# Substitutions in a nanobody directed at a KEOPS complex subunit

The target, a KEOPS complex subunit from Thermoprotei: MKAKVTLMLKFRSAKEALTVSSALKPDNLFVKENMRIIQYVKGDLLIVDVEVYGVNDAVGTLKNTVDEILAHIKSIEKVFEKLETV

The starting nanobody, numbered sequentially along its chain: EVQLVESGGGLVRAGGSLRLSCAASLRTGVVILGPLGWFRQDPGKEREFVAAIDMLDGDTSYPDSVKGRFTISKDNARNAVYLQMNNLKPEDTAVYYCAVFLSEDYSSGDAGYWGQGTQVTVSS

Co-folded model of the target and the binder:
Amino acid sequence: MKAKVTLMLKFRSAKEALTVSSALKPDNLFVKENMRIIQYVKGDLLIVDVEVYGVNDAVGTLKNTVDEILAHIKSIEKVFEKLETV
Amino acid sequence: EVQLVESGGGLVRAGGSLRLSCAASLRTGVVILGPLGWFRQDPGKEREFVAAIDMLDGDTSYPDSVKGRFTISKDNARNAVYLQMNNLKPEDTAVYYCAVFLSEDYSSGDAGYWGQGTQVTVSS
């Protein structure tokens, strides 16, 4: 079974997109057996492509990973929001 | 968590048109670029694939039962997809669900996220 999704996240600038991309580090947080995550920045967009291969509920595994990625990005944005107001 | 909110359903006479909308409620600035689309279901029947659009490249897919009558479109800025349904028939009466497709097979119930549905009723 193979499942995949692509997320596109728009930021206010290319600098912000690159900064969030660097903070996200998917190899450290989201790497699991039978999973591939590719992320890149295009202008003010962060693109995250997630594929899950193989056995046992690939769709459920992918869904959990997407939820984790979105939660992590929200945490990173909270840090940047505080820095901007100072 | 991903939430999909459908709107635009209602009662329409045969031959009429409706436009359904689906907005993903992730957070501001997040768009899903995988295939988004629509299923429909009558009580006591299996869900039927209706339309899908790839949010990145705009490629569309339709089954023969609706091809030429239904058109799916997207608005990445609003994180939304739309289903224009023309020449509606009583057989199109169903609950229409918005879905995010997490696999390459649109025909199965392997969508990762579903909306709550909007009723479309076509009277003669």

Every structure and every effect on binding described here is computed from a predicted interface, and none is measured.

## Trial 1: Glu104Gln and Gly112Gln

With Glu104Gln and Gly112Gln in CDR3, predicted binding goes down. In the parent, here the starting design, Glu104 forms a salt bridge with target Lys2, and the backbone of Gly112 hydrogen-bonds to target Lys63. The variant cannot be placed reliably on the target. Losing the charge or adding bulk at the glycine could be responsible, and the parent is kept.

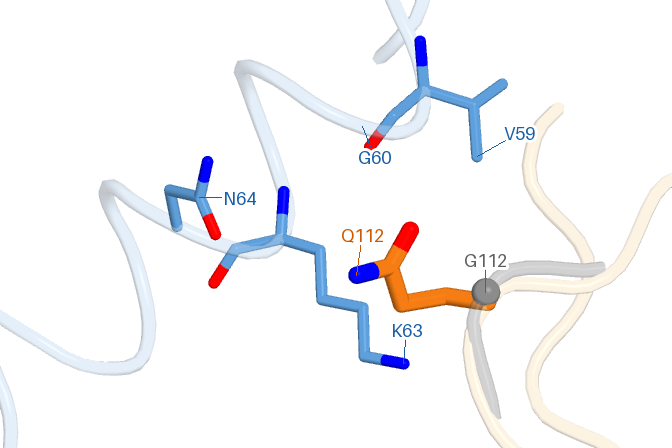
Gly112Gln laid onto the parent's pose near target Val59, Gly60, Lys63 and Asn64, with the old side chain gray, the new one orange and target residues blue. Only one of the repeated predictions is pictured each time, with dashes for its possible hydrogen bonds; the description keeps to bonds found in a majority of the models.

## Trial 2: Leu33Gln and Gly112Trp

In predicted binding, the Leu33Gln and Gly112Trp variant is impaired. Leu33 in CDR1 pairs its backbone with target Thr6 and rests against Thr6 and Met8. A polar glutamine may suit that surface less well, while tryptophan may crowd the region near target Lys63. With no trustworthy pose, both ideas remain conjecture, and the pair is dropped.

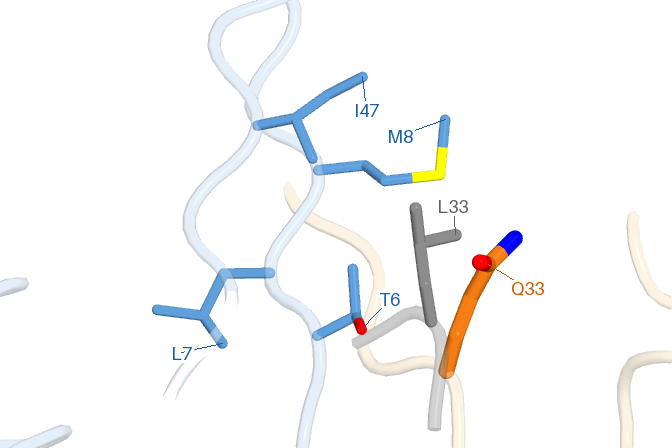
Leu33Gln beside target Thr6, Leu7, Met8 and Ile47.

## Trial 3: Gly29Arg and Val31Thr

According to the prediction, Gly29Arg and Val31Thr leave the binder about as good at holding the target. In the parent, CDR1 residues Gly29 and Val31 make backbone hydrogen bonds with target Lys10 and Met8, respectively, as one strand pairs with another. Such bonds can survive a change of side chain, but the variant's pose is too uncertain to show whether they do. The parent stays.

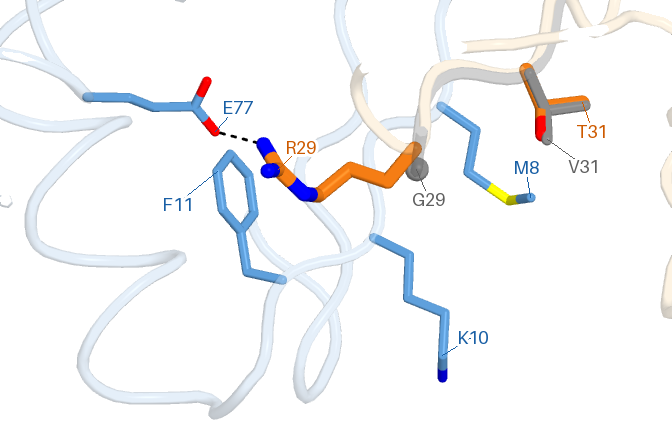
Gly29Arg and Val31Thr near target Met8, Lys10, Phe11 and Glu77.

## Trial 4: Val31Gln and Ser107Arg

When Val31Gln and Ser107Arg are applied, predicted binding strengthens greatly. Like the valine, Gln31 pairs with the backbone of target Met8 and lies against that residue. Position 107 in CDR3 makes no lasting target contact as either serine or arginine. The contacts therefore do not explain the gain, and this trial cannot divide the credit. The variant becomes the parent.

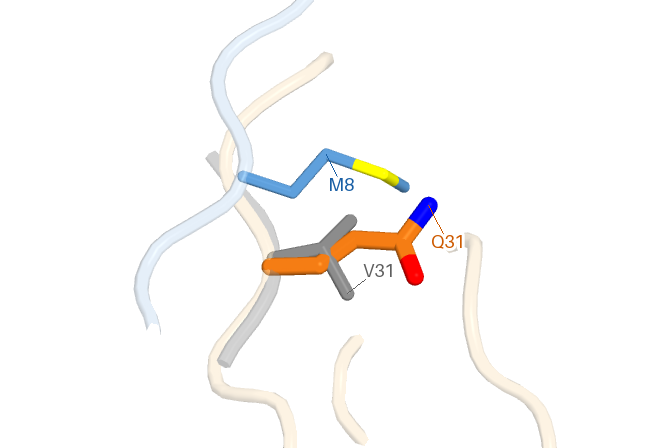
Val31Gln beside target Met8.

## Trial 5: Gly29Tyr

With Gly29Tyr, predicted binding falls. The binder's tyrosine keeps the backbone bond to target Lys10 and adds contact with Glu77 on a target helix. An extra contact is thus no guarantee of improvement, and the cause of the decline is not evident. Gly29 is retained.

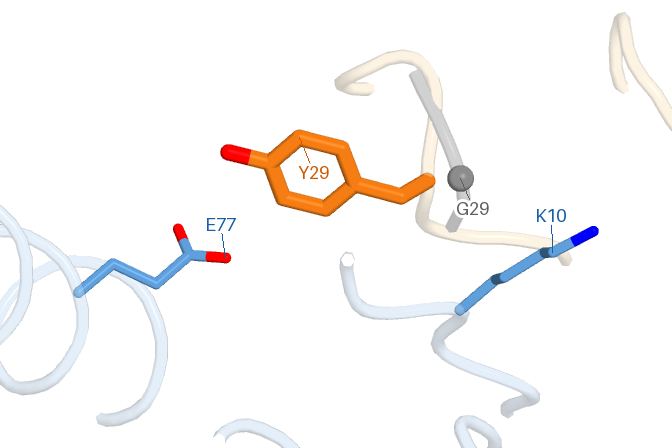
Gly29Tyr with target Lys10 and Glu77.

## Trial 6: Glu104Trp and Tyr113Val

The variant carrying Glu104Trp and Tyr113Val is severely impaired in predicted binding. In this parent, binder Glu104 forms its salt bridge with target Lys4. Binder Tyr113 lies against target Lys63 and hydrogen-bonds to both its backbone and Asp67. Tryptophan has no negative charge, and valine lacks tyrosine's reach and hydroxyl, so either loss could matter. No dependable pose emerges, and both substitutions are discarded.

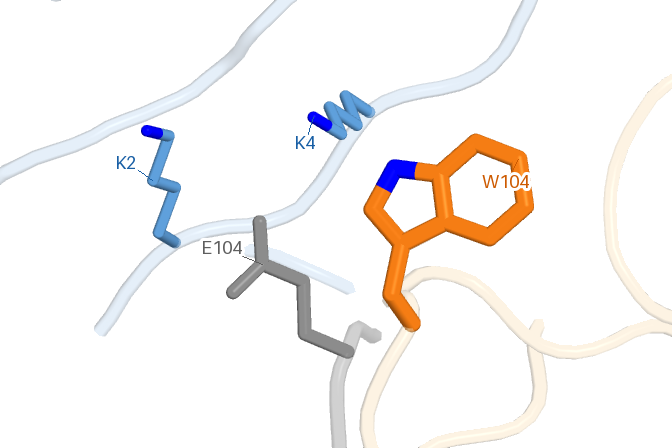
Glu104Trp laid onto the parent's pose near target Lys2 and Lys4.

## Trial 7: Val30Ile

The prediction is that Val30Ile makes the binder better at holding the target. Val30 in CDR1 contacts Leu9 on the target strand, whereas isoleucine, one carbon larger, also reaches Leu70 on the helix. It probably fills the hydrophobic space between them more completely. Nearby, binder Arg27 gains a hydrogen bond to the backbone of target Lys10 and packs against Glu77. Ile30 is carried forward into the new parent.

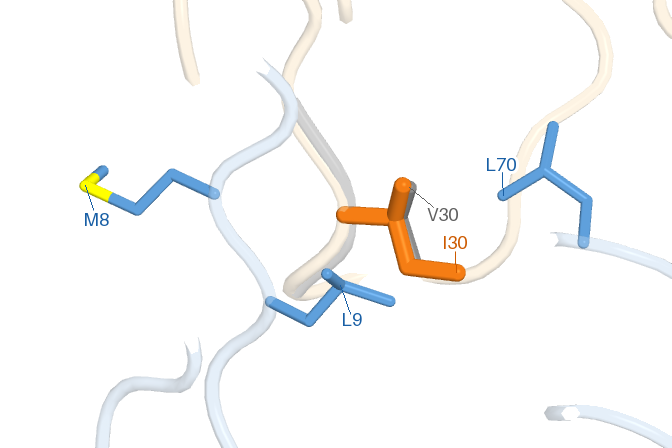
Val30Ile among target Met8, Leu9 and Leu70.

## Trial 8: Ile30Leu and Leu102Ala

When Ile30Leu and Leu102Ala are applied, the hold on the target is expected to weaken sharply. Binder Leu30 keeps the contacts with target Leu9 and Leu70 and adds Leu7. In CDR3, Leu102 pairs with the backbone of target Lys4 and nestles among Val5, Val59, Leu62 and Lys63, but alanine only grazes Val59. Binder Arg27 and Tyr113 also lose their hydrogen bonds to the target backbone. The emptied hydrophobic site is the likelier cause, although the substitutions are not separated. Neither is kept.

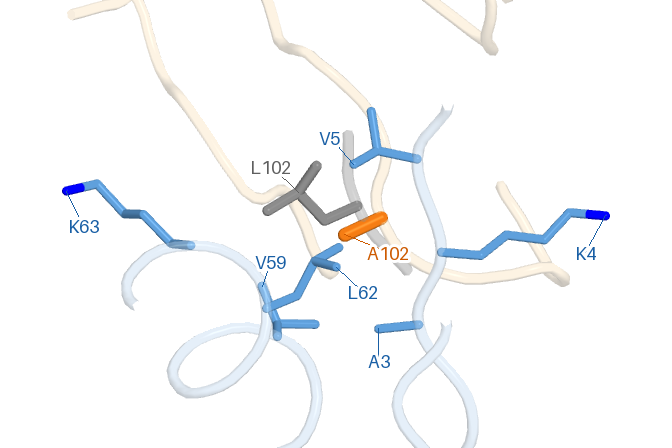
Leu102Ala with target Ala3, Lys4, Val5, Val59, Leu62 and Lys63.

## Trial 9: Gln31Val

With Gln31Val, predicted binding goes down. This reversal isolates one of the changes from trial 4 and shows that glutamine contributes, at least alongside Ile30 and Arg107. Both binder residues pair with and lie against target Met8, so the contacts offer no reason for the preference. Gln31 stays.

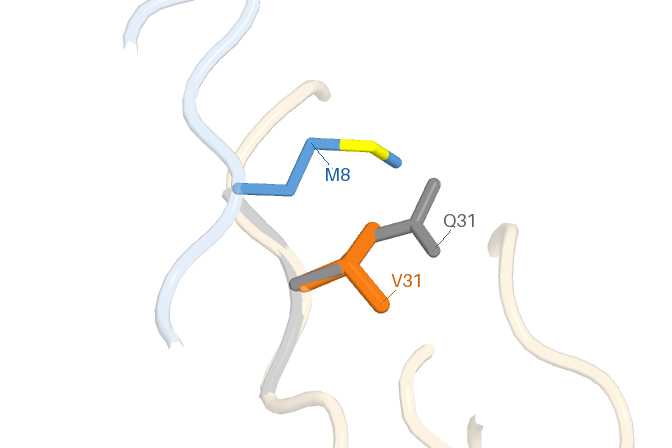
Gln31Val beside target Met8.

## Trial 10: Arg27His

As for predicted binding, the Arg27His variant is greatly impaired. Arg27 in CDR1 forms a salt bridge with target Glu77 and a hydrogen bond to the backbone of Lys10. Histidine, shorter and mostly uncharged, makes neither and merely brushes target Lys74. The site appears to call for arginine's reach and positive charge, and the parent is retained.

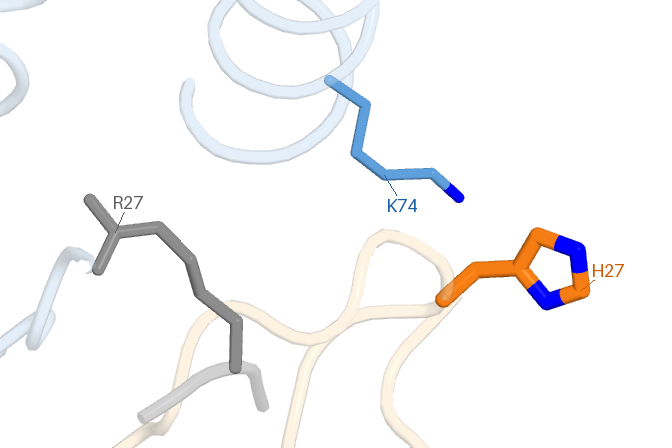
Arg27His near target Lys74, with the parent laid onto the variant's pose.

## Trial 11: Leu102Ile and Ser103Gly

According to the prediction, Leu102Ile and Ser103Gly make the binder worse at holding the target. Ile102 loses leucine's backbone bond to target Lys4 and keeps only a glancing contact with Val59, while binder Phe101 moves against target Val5, Lys63 and Val66. Position 103 skims target Lys2, Ala3 and Val59 as either residue. The loop seems to rearrange, and binder Arg27 and Tyr113 lose their bonds to the target backbone. The pair is dropped.

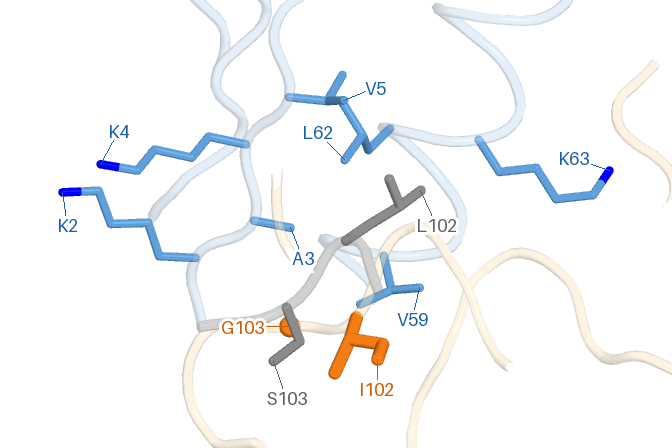
Leu102Ile and Ser103Gly with target Lys2, Ala3, Lys4, Val5, Val59, Leu62 and Lys63.

## Trial 12: Leu102Ser and Gly112Arg

When Leu102Ser and Gly112Arg are applied, modelled binding weakens greatly. Serine is small and polar for the hydrophobic site that binder Leu102 fills. Arginine introduces bulk and positive charge where Gly112 lightly touches target Val59 and the positively charged Lys63. Either could be harmful, but the variant has no reliable pose from which to judge. The parent stays.

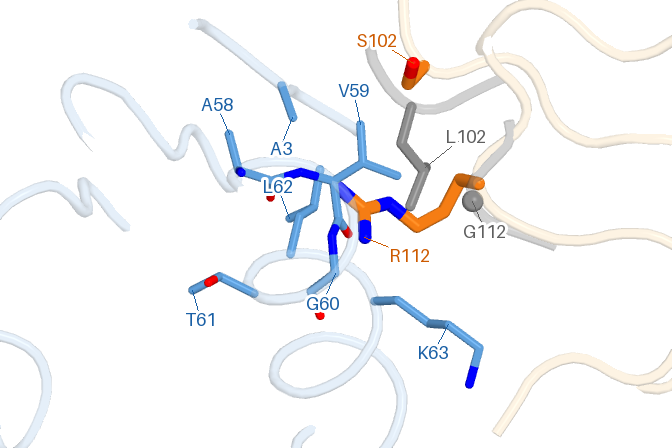
Leu102Ser and Gly112Arg laid onto the parent's pose near target Ala3 and the stretch from Ala58 to Lys63.

## Trial 13: Thr28Pro and Gln31Ile

With Thr28Pro and Gln31Ile, predicted binding drops. Binder position 28 has no persistent target contact before or after, and Ile31 preserves the backbone bond and packing at target Met8. The result fits the earlier preference for glutamine over a β-branched side chain, though proline could also constrain CDR1. The contacts do not settle the question, and neither substitution is kept.

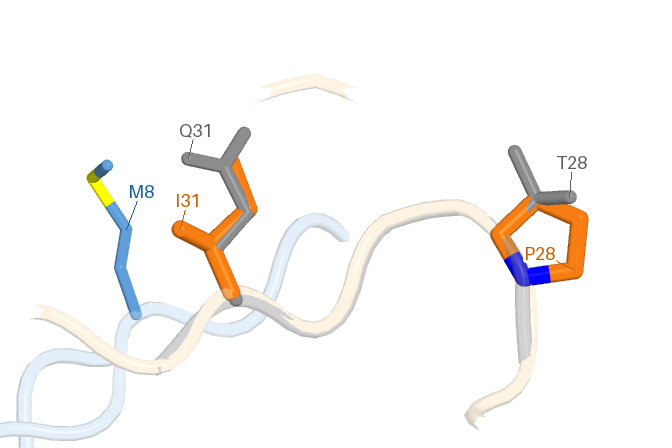
Gln31Ile and Thr28Pro, shown with target Met8.

## Trial 14: Arg27Phe and Gly29Ala

In computed binding, the Arg27Phe and Gly29Ala variant is badly impaired. Binder Ala29 keeps the backbone bond to target Lys10. Phe27 trades arginine's polar bonds with target Glu77 and Lys10 for packing against Leu70, Ile73 and Lys74, and binder Ile30 loses touch with Leu70. The new packing seems a poor exchange, although alanine may share the blame. The parent is kept.

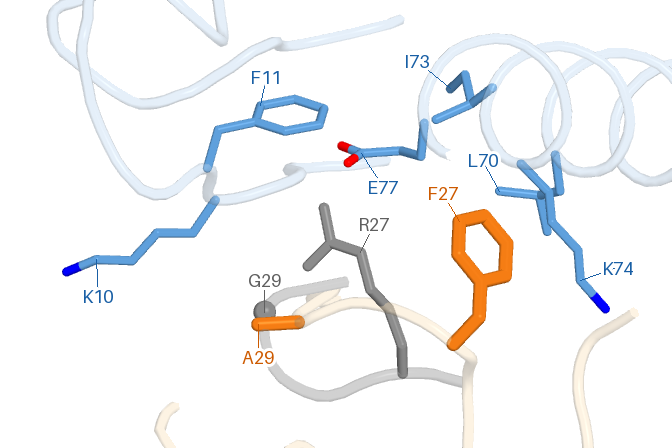
Arg27Phe and Gly29Ala with target Lys10, Phe11, Leu70, Ile73, Lys74 and Glu77.

## Trial 15: Arg27Asp and Ile32Arg

Arg27Asp and Ile32Arg are predicted to make the binder far worse at holding the target. Aspartate reverses the charge of the residue that pairs with target Glu77. Arginine brings a charge to the largely nonpolar stretch, target Val5 to Leu7, that binder Ile32 lightly contacts. Both are plausible mismatches, but the pose is too uncertain to confirm either, and the pair is discarded.

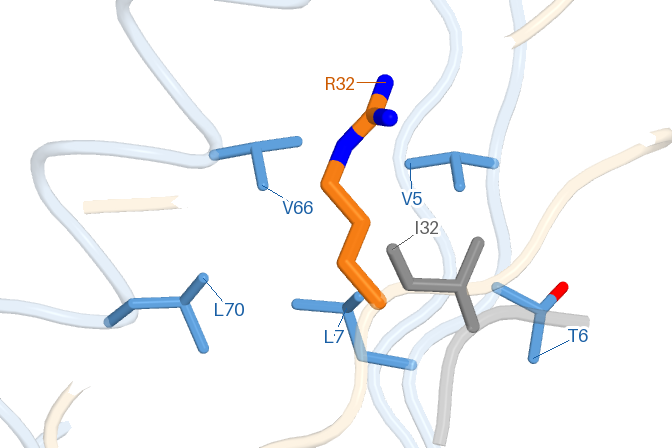
Ile32Arg laid onto the parent's pose near target Val5, Thr6, Leu7, Val66 and Leu70.

## Trial 16: Leu102Ile

When Leu102Ile is applied alone, the hold on the target is expected to weaken greatly. Ile102 makes no sustained target contact, and binder Phe101 instead settles against target Val5, Leu62 and Val66. Isoleucine matches leucine in size but branches nearer the backbone, which suggests that shape matters here as well as hydrophobicity. The milder loss in trial 11 implies that Gly103 cushions the change, perhaps by adding flexibility. Leu102 stays.

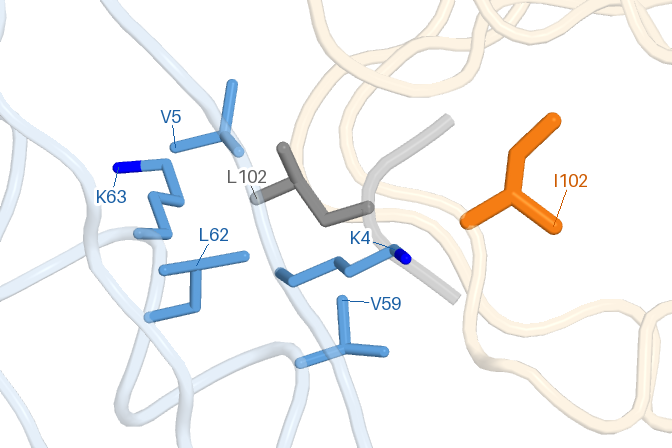
Leu102Ile with target Lys4, Val5, Val59, Leu62 and Lys63.

## Trial 17: Gly34Ala and Leu36Met

With Gly34Ala and Leu36Met in CDR1, predicted binding goes up. Ala34 lightly touches target Val5, where glycine has no steady contact, and position 36 makes no regular target contact as either residue. Binder Ile32 now packs against target Leu7, while Arg27 loses some packing with target Glu77 and Leu102 with Val59. The pair may subtly reshape or steady the loop, but neither substitution can be credited alone. This variant becomes the parent.

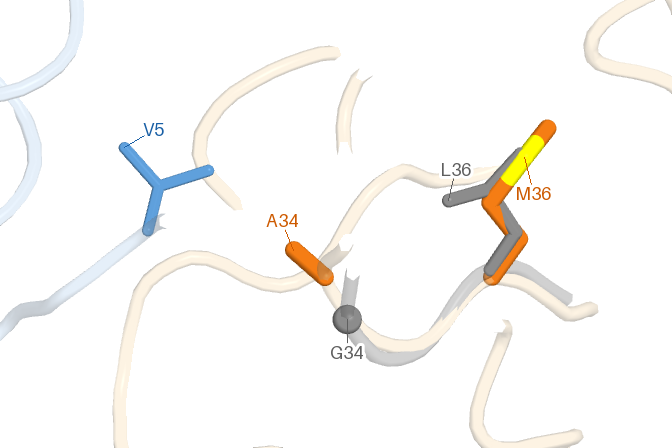
Gly34Ala and Leu36Met, shown with target Val5.

## Trial 18: Ser103Met and Gly112Glu

The Ser103Met and Gly112Glu variant is heavily impaired in predicted binding. Both new side chains turn light contact into packing, binder Met103 against target Met1, Lys2 and Val59, and Glu112 against Val59, Gly60 and Lys63. Binder Leu102 also regains Val59. However, binder Ile32, Asp110 and Tyr113 lose their packing against target Leu7, Val59 and Asp67, respectively. The added bulk may displace more useful contacts, and the parent is kept.

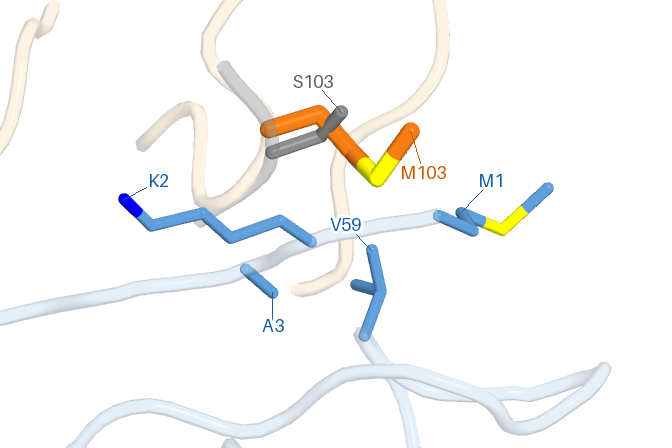
Ser103Met with target Met1, Lys2, Ala3 and Val59.

## The design with Val30Ile, Val31Gln, Gly34Ala, Leu36Met and Ser107Arg

The best design is the variant from trial 17. It has a confidently modelled interface and is predicted to bind far better than the starting nanobody.

Its sequence: EVQLVESGGGLVRAGGSLRLSCAASLRTGIQILAPMGWFRQDPGKEREFVAAIDMLDGDTSYPDSVKGRFTISKDNARNAVYLQMNNLKPEDTAVYYCAVFLSEDYRSGDAGYWGQGTQVTVSS

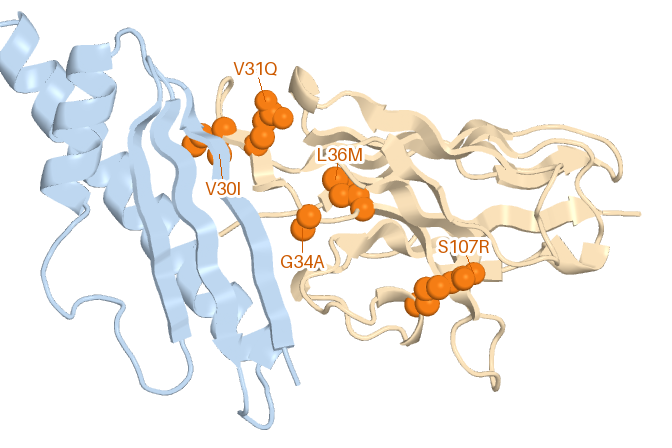
The whole final complex, with the target pale blue, the binder pale orange and the side chains that differ from the start as orange spheres.

## What the target wants from a binder

The predictions favor a binder that pairs its backbone with the target strand, through positions 29, 31, 33 and 102 at target Lys10, Met8, Thr6 and Lys4. Hydrophobic side chains then fill the space between strand and helix. Binder Ile30 spans target Leu9 and Leu70, Ile32 meets Leu7, and Leu102 sits among Val5, Leu62 and Lys63. Binder Leu33 also covers target Thr6 and Met8.

Polar contacts surround this core. The clearest preference is for a long, positive side chain, binder Arg27, opposite target Glu77. The best design also keeps Glu104 at target Lys2 and Tyr113 at Lys63 and Asp67, and binder Glu1 forms a salt bridge with Lys63. Glutamine is favored over valine at binder position 31, while Ala34, Met36 and Arg107 are supported only as members of pairs.

The predictions argue against replacing binder Arg27 or Leu102, even with the similar isoleucine at 102, and against tyrosine at 29. Every variant that enlarges Gly112 also fares worse, though each carries a second substitution. On this target, the modest extension at position 30 is favored, whereas bulk that adds contacts while displacing others is not.